# Editing a nanobody against YtxJ

The target is the bacillithiol system redox-active protein YtxJ from Bacteroidota, possibly just one domain of it.

Target sequence: MLHTEQPTSLNWHDLVSLDQLDELVARSHTRPVAIFKHSTRCGISAMAKFQLEHHWDLHPEEVDMYYLDLLTYRPVSNEIAERFGVWHQSPQLIVLRQGEVAYHTSHSAISVRNLRKALAA

Starting nanobody (VHH) sequence: QVQLVESGGGLVQAGGSLRLSCAASGFTVSSGLMHWYRQAPGKEREWVAAITRYVGRTHYADSVKGRFTISRDNAKNTVYLQMNSLKPEDTAVYYCNVDLTGGRRPAQTYWGQGTQVTVSA

The predicted pose of the binder on its target:
């Protein structure tokens, strides 16, 4: 049997409710959690999502990735900004580690390379 | 004003059990993200468990899964940590913590004074 490489594809978890925010904070104590705020009406958001998916090379145990449709779930998007003290941006990537914001970036700075660097810090 | 008062610590033999209590005042325990932490001599403070606000989902550090249980009694406004199958490695000061950050409020986290747990061989 030939050994095949396991694909490293991005597996999005949906972030759709306020109840999930405590869950993300708690999970960040055992593994980094990333929140990707995305607007379906924004070309910059579409490019950022494509760049993450197309260049993805992280293993599942390195970070749990959450997708937030910020237009559909605006109350969740607003709560993230208030709860974590990070000014809203569209698109935006926020990384939680041990219950705290460890990194955040937006727009064209959203990339797998930058995420990998932040996770290594 | 917010206060957290831990109790239930003490000396116990390895393999024994203890239940810690965290009596809260100044807020409703179901409205905050409640944590237990511990700090052993010469070590940094370590996260142990969490119970999420409202729905009350529970999360545990790998070192305590299957042995410790966090729970909440809303009528008594109290959070518990049931500790079973205790090991000498569980010896630490145990702290209750609440994160009330949310809505339009800035970061609001509070700590109790701690309760000593000593597990003898």
């Amino acid at each position: 049997m030939l050994h095949t490489e396991q694909p490293t594809s991005l597996n999005w978890h949906d972030l759709v409710s306020l109840d999930q925010l405590d869950e993300l904070v708690a999970r960040s104590h055992t593994r980094p959690v990333a929140i990707f705020k995305h607007s379906t009406r924004c070309g910059i958001s579409a490019m950022a999502k494509f760049q993450l998916e197309h260049h993805w090379d992280l293993h599942p145990e390195e970070v749990d990735m959450y997708y937030l449709d910020l237009l559909t779930y605006r109350p969740v998007s607003n709560e993230i900004a208030e709860r974590f003290g990070v000014w809203h941006q569209s698109p935006q990537l926020i990384v939680l580690r041990q219950g705290e914001v460890a990194y955040h970036t937006s727009h064209s700075a959203i990339s797998v390379r930058n995420l990998r660097k932040a996770l290594a810090a | 004003q917010v206060q957290l008062v831990e109790s239930g610590g003490g000396l116990v033999q390895a393999g024994g059990s203890l239940r810690l209590s965290c009596a809260a005042s100044g807020f409703t325990v179901s409205s905050g993200l409640m944590h237990w932490y511990r700090q052993a001599p010469g070590k940094e403070r370590e996260w142990v468990a969490a119970i999420t606000r409202y729905v009350g989902r529970t999360h545990y550090a790998d070192s305590v899964k299957g042995r410790f249980t966090i729970s909440r009694d809303n009528a008594k406004n109290t959070v518990y940590l049931q500790m079973n199958s205790l090991k000498p490695e569980d010896t630490a000061v145990y702290y209750c913590n609440v994160d009330l950050t949310g809505g339009r409020r800035p970061a609001q986290t509070y700590w109790g004074q701690g309760t000593q747990v000593t597990v003898s061989a």

The site is a largely acidic, helical surface of the target. One stretch includes Leu18, Asp19, Asp22, Glu23, Val25, Ala26 and His29, and another supplies Glu79, Glu82 and Arg83. The nanobody meets it with its binding loops, CDR1, CDR2 and CDR3, and with framework residue Trp47, which rests against target His29. Residues are numbered sequentially along each chain, not by an antibody scheme.

All structures and binding effects here are computed, and only experiments could confirm them. Each design is made from the running best and compared with it, beginning with the starting nanobody.

## Design 1: V55G, R57K and G103S

In CDR2, Val55 grazes target Asp19 and Arg57 grazes target Glu23. In CDR3, Gly103 makes a backbone hydrogen bond to target Glu79.

There is reason to expect that these edits make binding much weaker. No reliable bound arrangement emerges, so there are no new contacts to inspect. Adding or removing glycine can change a loop's shape, but no single edit can be blamed. The starting nanobody remains the running best.

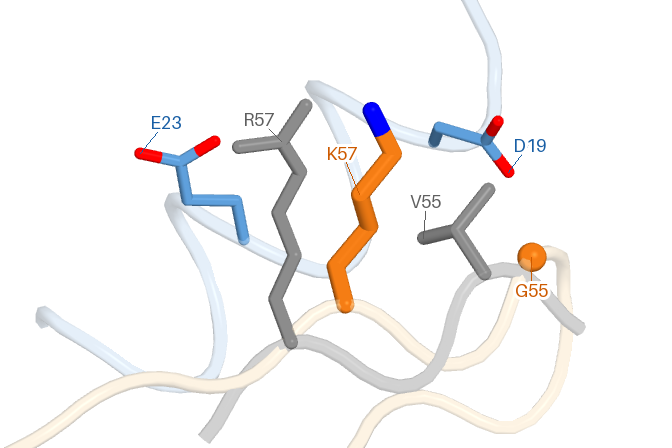
R57K and V55G near target Asp19 and Glu23, with old side chains in gray, new ones in orange and target residues in blue. Dashes in these pictures mark polar contacts in a single prediction; only those that persist from model to model count as bonds in the text.

## Design 2: H35R and G103Y

His35 of CDR1 only brushes target His29, while Gly103 has its backbone bond to target Glu79.

With this pair, predicted binding weakens sharply, and the nanobody's position becomes uncertain. Both designs that replace Gly103 fare poorly, which could mean the loop needs glycine there, but both carry other edits too. The pair is dropped.

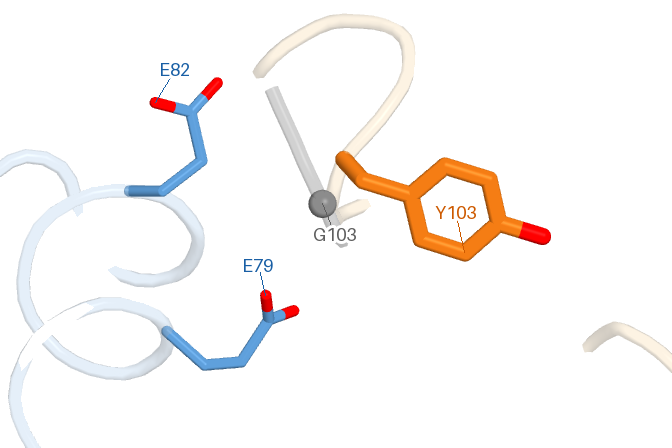
G103Y beside target Glu79 and Glu82.

## Design 3: R105H

Arg105 lies in CDR3 and has no lasting contact with the target.

The R105H variant is predicted to bind far worse, with no dependable placement, and is set aside. The contacts do not explain this. Arginine might support the loop's shape or offer general attraction to an acidic surface.

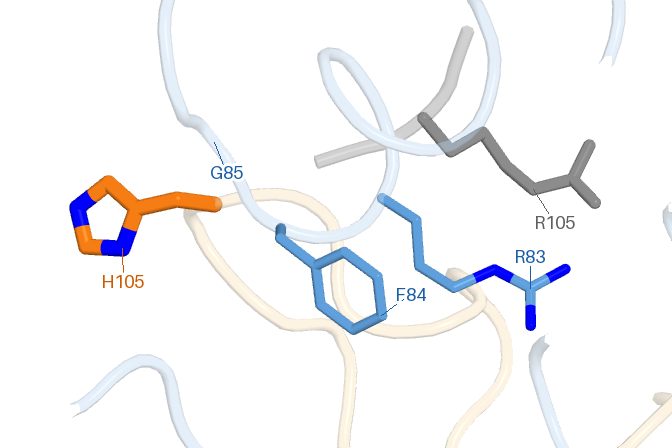
R105H, overlaid on the earlier design's pose, with target Arg83, Phe84 and Gly85.

## Design 4: L33W

Leu33 of CDR1 rests against target Asp22 and Val25.

There is reason to expect that L33W makes binding much weaker. The model finds no convincing complex, plausibly because tryptophan's double ring is too bulky for a spot so close to the helix. Leucine stays in the running best.

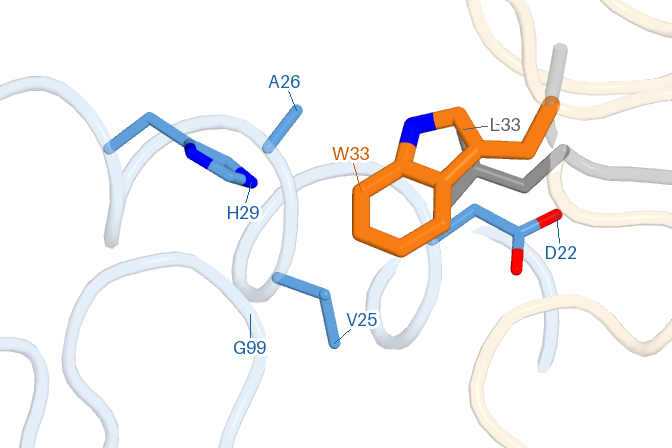
L33W with target Asp22, Val25, Ala26, His29 and Gly99.

## Design 5: L33A, Y54S and G102S

Leu33 again starts against target Asp22 and Val25. Tyr54 of CDR2 has no consistent partner, and Gly102 of CDR3 skims target Glu79 and Arg83.

With these edits, predicted binding improves, and this design becomes the running best. Ala33 keeps the contact with Asp22 but gives up Val25. Ser54 makes a backbone hydrogen bond to target Asp19, and Ser102 lightly touches target Glu82.

Unedited residues change partners too. Binder Thr52 gains a hydrogen bond to Asp19, and binder Arg53 gains contact with target Leu18 and a salt bridge to Glu79, while Gly103 loses its bond to Glu79. Smaller side chains at 33 and 54 may let CDR2 settle closer to the helix, though the credit belongs to the edits as a group.

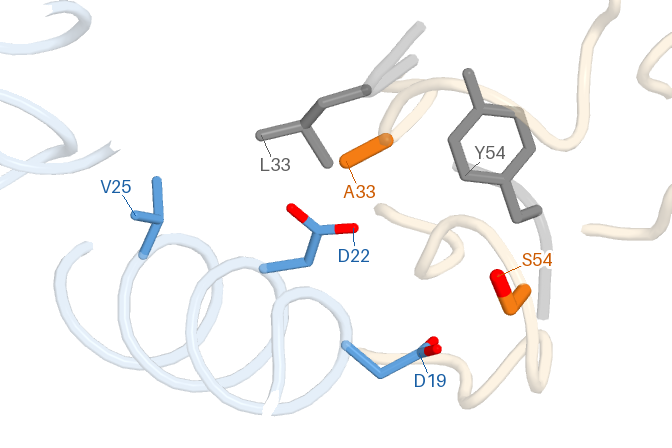
L33A and Y54S near target Asp19, Asp22 and Val25.

## Design 6: R53M

Arg53 of CDR2 lies against target Leu18 and Asp22, bonds to Asp22 through its backbone, and forms salt bridges with Asp22 and Glu79. It also sits near the like charge of target Arg83.

The R53M variant is predicted to bind far worse and has no well-defined position on the target. Methionine is long and flexible but uncharged, so the likely cost is the salt bridges that link both stretches of the site. Arginine is retained.

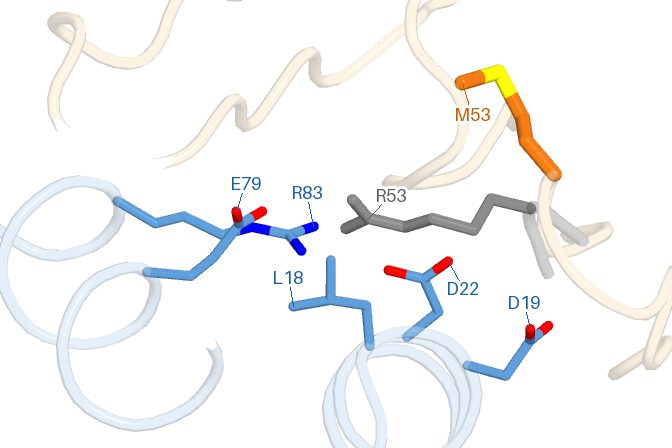
R53M, overlaid on the earlier design's pose, with target Leu18, Asp19, Asp22, Glu79 and Arg83.

## Design 7: A33L, D99E and S102G

Two of these edits restore starting residues. Ala33 touches target Asp22, and Ser102 grazes target Glu82. Asp99 of CDR3 lies against target Arg83 and forms a salt bridge with it.

There is reason to expect that this combination makes binding much weaker, and no trustworthy complex results. Leucine may no longer fit the adjusted interface, or the longer glutamate may misplace its charge. These effects cannot be separated from that of S102G, and none of the edits is kept.

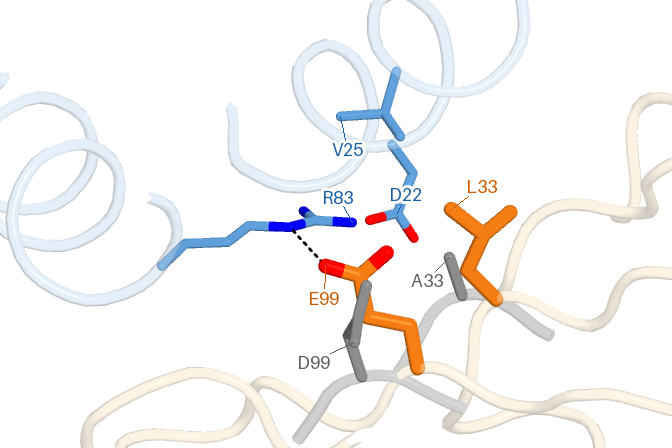
A33L and D99E with target Asp22, Val25 and Arg83.

## Design 8: V55E

In the running best, Val55 sits against target Asp19 and hydrogen-bonds to it through the backbone.

With V55E, predicted binding improves, giving a new running best. Glu55 preserves both interactions, despite bringing a negative charge close to Asp19. Binder Arg53 gains a backbone bond to Asp19, and binder His59 gains a hydrogen bond to target Glu23. Charge pairing at position 55 does not explain the result, so the benefit may come from a better-seated CDR2.

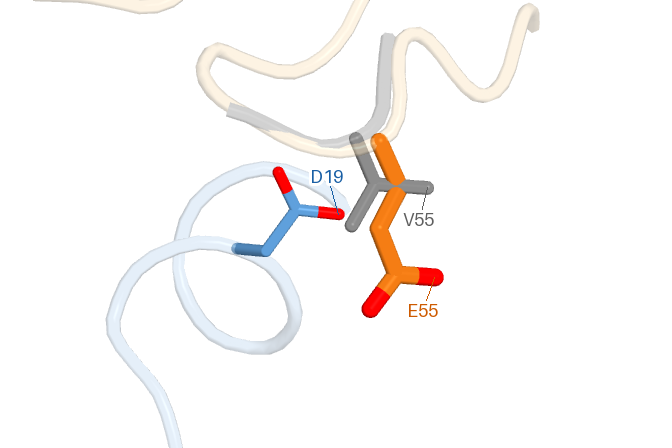
V55E beside target Asp19.

## Design 9: R53F and E55H

Arg53 bridges target Asp22 and Glu79, touches Leu18, and makes backbone bonds to Asp19 and Asp22. Glu55 rests against Asp19 with a backbone bond of its own.

The double variant is predicted to bind far worse, with no credible docking, and is discarded. Phenylalanine cannot form salt bridges, which echoes R53M. That alone could account for the loss, so we learn little about histidine at 55.

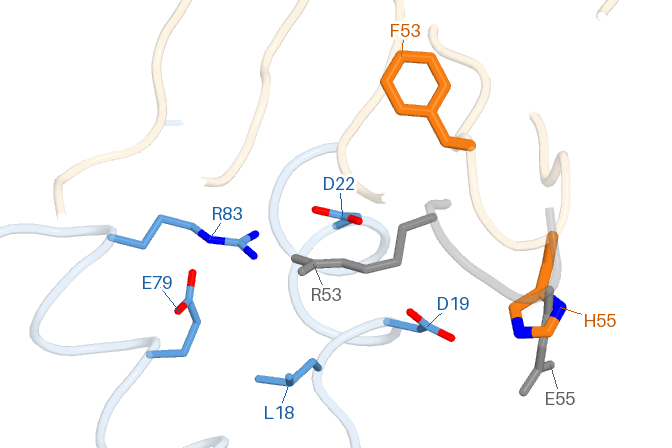
R53F and E55H with target Leu18, Asp19, Asp22, Glu79 and Arg83.

## Design 10: H59N

His59 of CDR2 hydrogen-bonds to target Glu23 and lies against both Glu23 and Ala26.

There is reason to expect that H59N makes binding neither much stronger nor much weaker. Asn59 keeps only the Ala26 contact, suggesting that the interaction with Glu23 contributes little. The running best keeps histidine.

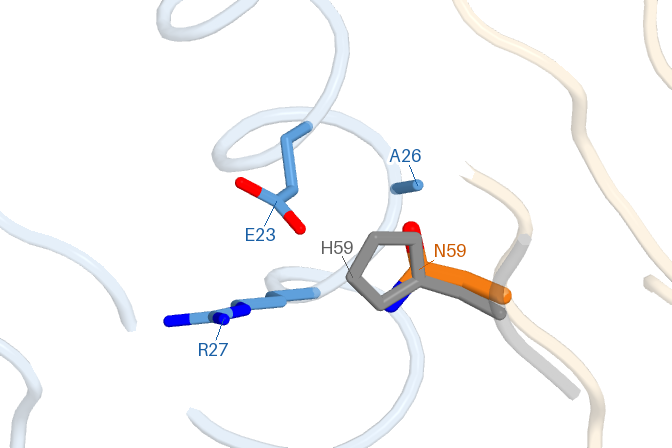
H59N near target Glu23, Ala26 and Arg27.

## Design 11: A33Y, R53K and D99S

Ala33 touches target Asp22, Arg53 forms salt bridges with target Asp22 and Glu79, and Asp99 pairs with target Arg83.

With these edits, predicted binding weakens greatly, and the complex cannot be modelled with confidence. Tyrosine may crowd position 33, as tryptophan seemed to. Lysine keeps the charge at 53 but lacks arginine's broad hydrogen-bonding group, and serine gives up the charge at 99. Any of these could contribute, and all are dropped.

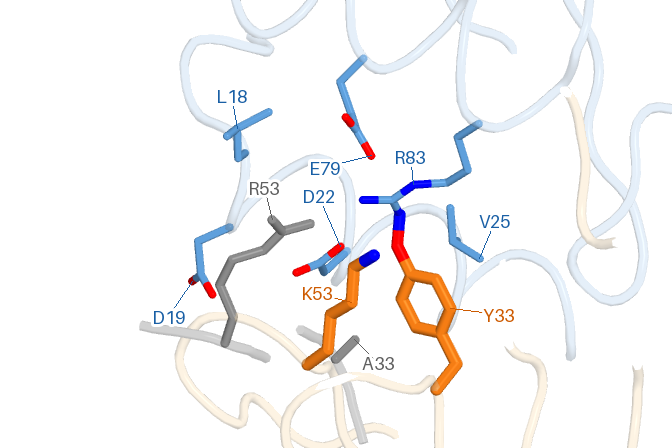
R53K and A33Y with target Leu18, Asp19, Asp22, Val25, Glu79 and Arg83.

## Design 12: T101K

Thr101 of CDR3 hydrogen-bonds to target Glu79 and touches both Glu79 and Arg83.

The T101K variant is predicted to bind about as well. Lys101 instead reaches target Glu82 and forms a salt bridge, while binder Arg53 loses its backbone bond to target Asp19. The gains and losses appear to cancel, so threonine stays.

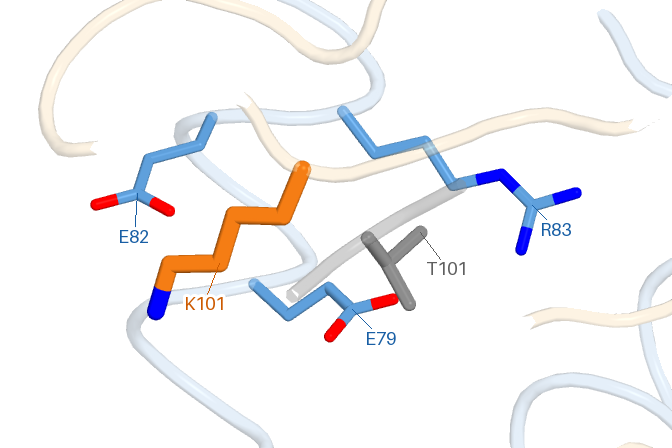
T101K with target Glu79, Glu82 and Arg83.

## Design 13: S54A and D99Y

Ser54 makes a backbone bond to target Asp19. Asp99 lies against target Arg83 in a salt bridge.

There is reason to expect that this pair makes binding stronger, and it becomes the running best. Ala54 keeps the backbone bond, which needs no side-chain hydroxyl, and nestles against Asp19. Tyr99 lies against target Glu79 and Arg83 and hydrogen-bonds to the backbone of Arg83.

Binder Ser102 now bonds to target Glu82 through both backbone and side chain, and binder Arg53 is no longer close to the like charge of Arg83. Binder Thr101 loses its Glu79 hydrogen bond and its Arg83 contact. The ring's broad surface may more than repay the lost salt bridge, although neither edit is tested alone.

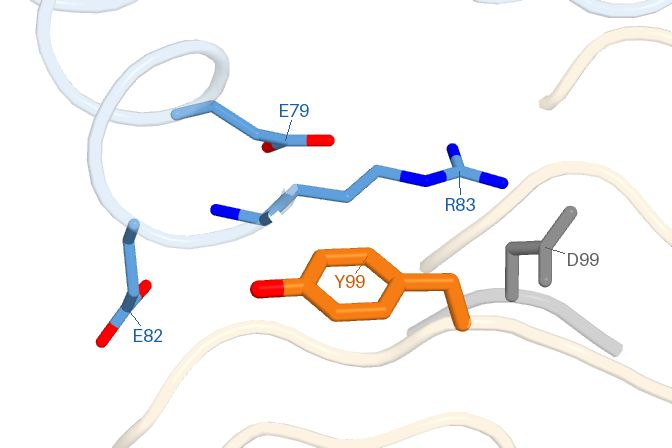
D99Y with target Glu79, Glu82 and Arg83.

## Design 14: A54P

Ala54 touches target Asp19 and bonds to it through the backbone.

With A54P, predicted binding weakens sharply, leaving no clear bound position. Proline lacks the backbone NH that serine and alanine can offer an aspartate, and its ring may also distort the loop. Alanine is retained.

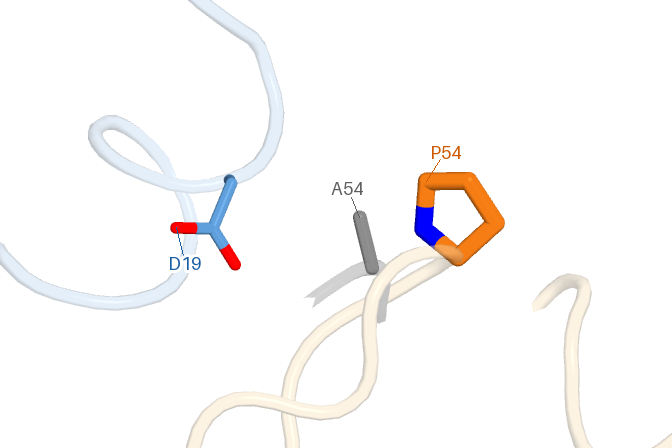
A54P beside target Asp19.

## Design 15: R53W

Arg53 still touches target Leu18, makes backbone bonds to Asp19 and Asp22, and forms salt bridges with Asp22 and Glu79.

The R53W variant is predicted to bind far worse and cannot be placed reliably. Like methionine, tryptophan offers nonpolar surface but no charge for the nearby acids, and it adds bulk. The running best is unchanged.

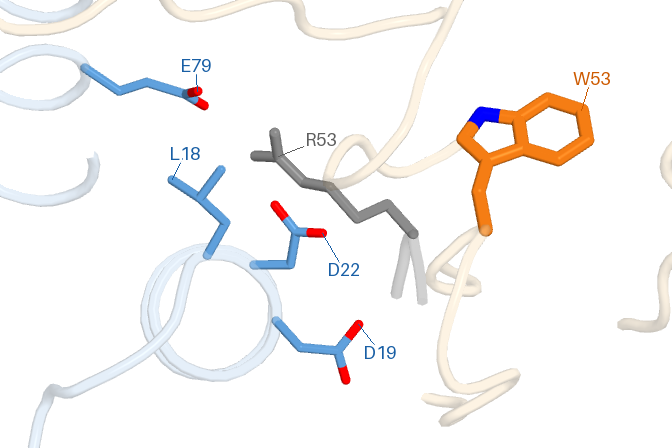
R53W, overlaid on the earlier design's pose, with target Leu18, Asp19, Asp22 and Glu79.

## The overall best

Design 13 is the overall best, with a confidently modelled interface and much better predicted binding than the start. Relative to that start, it carries L33A, Y54A, V55E, D99Y and G102S.

Final sequence: QVQLVESGGGLVQAGGSLRLSCAASGFTVSSGAMHWYRQAPGKEREWVAAITRAEGRTHYADSVKGRFTISRDNAKNTVYLQMNSLKPEDTAVYYCNVYLTSGRRPAQTYWGQGTQVTVSA

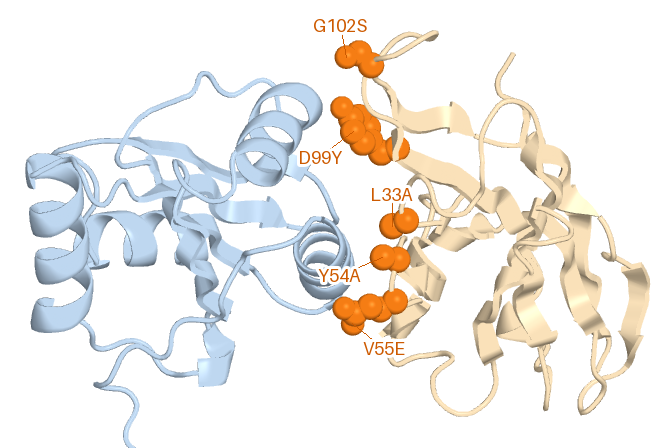
The final complex, with the target in pale blue, the binder in pale orange and side chains that differ from the start as orange spheres.

## What this target wants from a binder

The predictions favor a CDR2 held closely against target Asp19 and Asp22. Binder Arg53 is central, bridging Asp22 and Glu79, and every design that replaces it fares far worse. Thr52 and the backbone of residues 53 to 55 supply hydrogen bonds to Asp19. This arrangement appears to suit a small residue with a free backbone NH at 54, and glutamate is favored over valine at 55.

On the other stretch, the best design sets Tyr99 against target Glu79 and Arg83 and bonds Ser102 to Glu82. It also has a small alanine at 33, facing Asp22. All of these arrive alongside other edits, so their individual worth is less certain. Framework Tyr37 and Trp47 meet target His29, though neither is varied. Positions 59 and 101 each tolerate the one alternative tried.

The predictions argue against large rings at 33, uncharged residues at 53 and proline at 54, and they suggest caution in replacing Gly103 or Arg105. Even on this acidic surface, they appear to favor a close fit and well-placed backbone bonds over simply adding positive charge.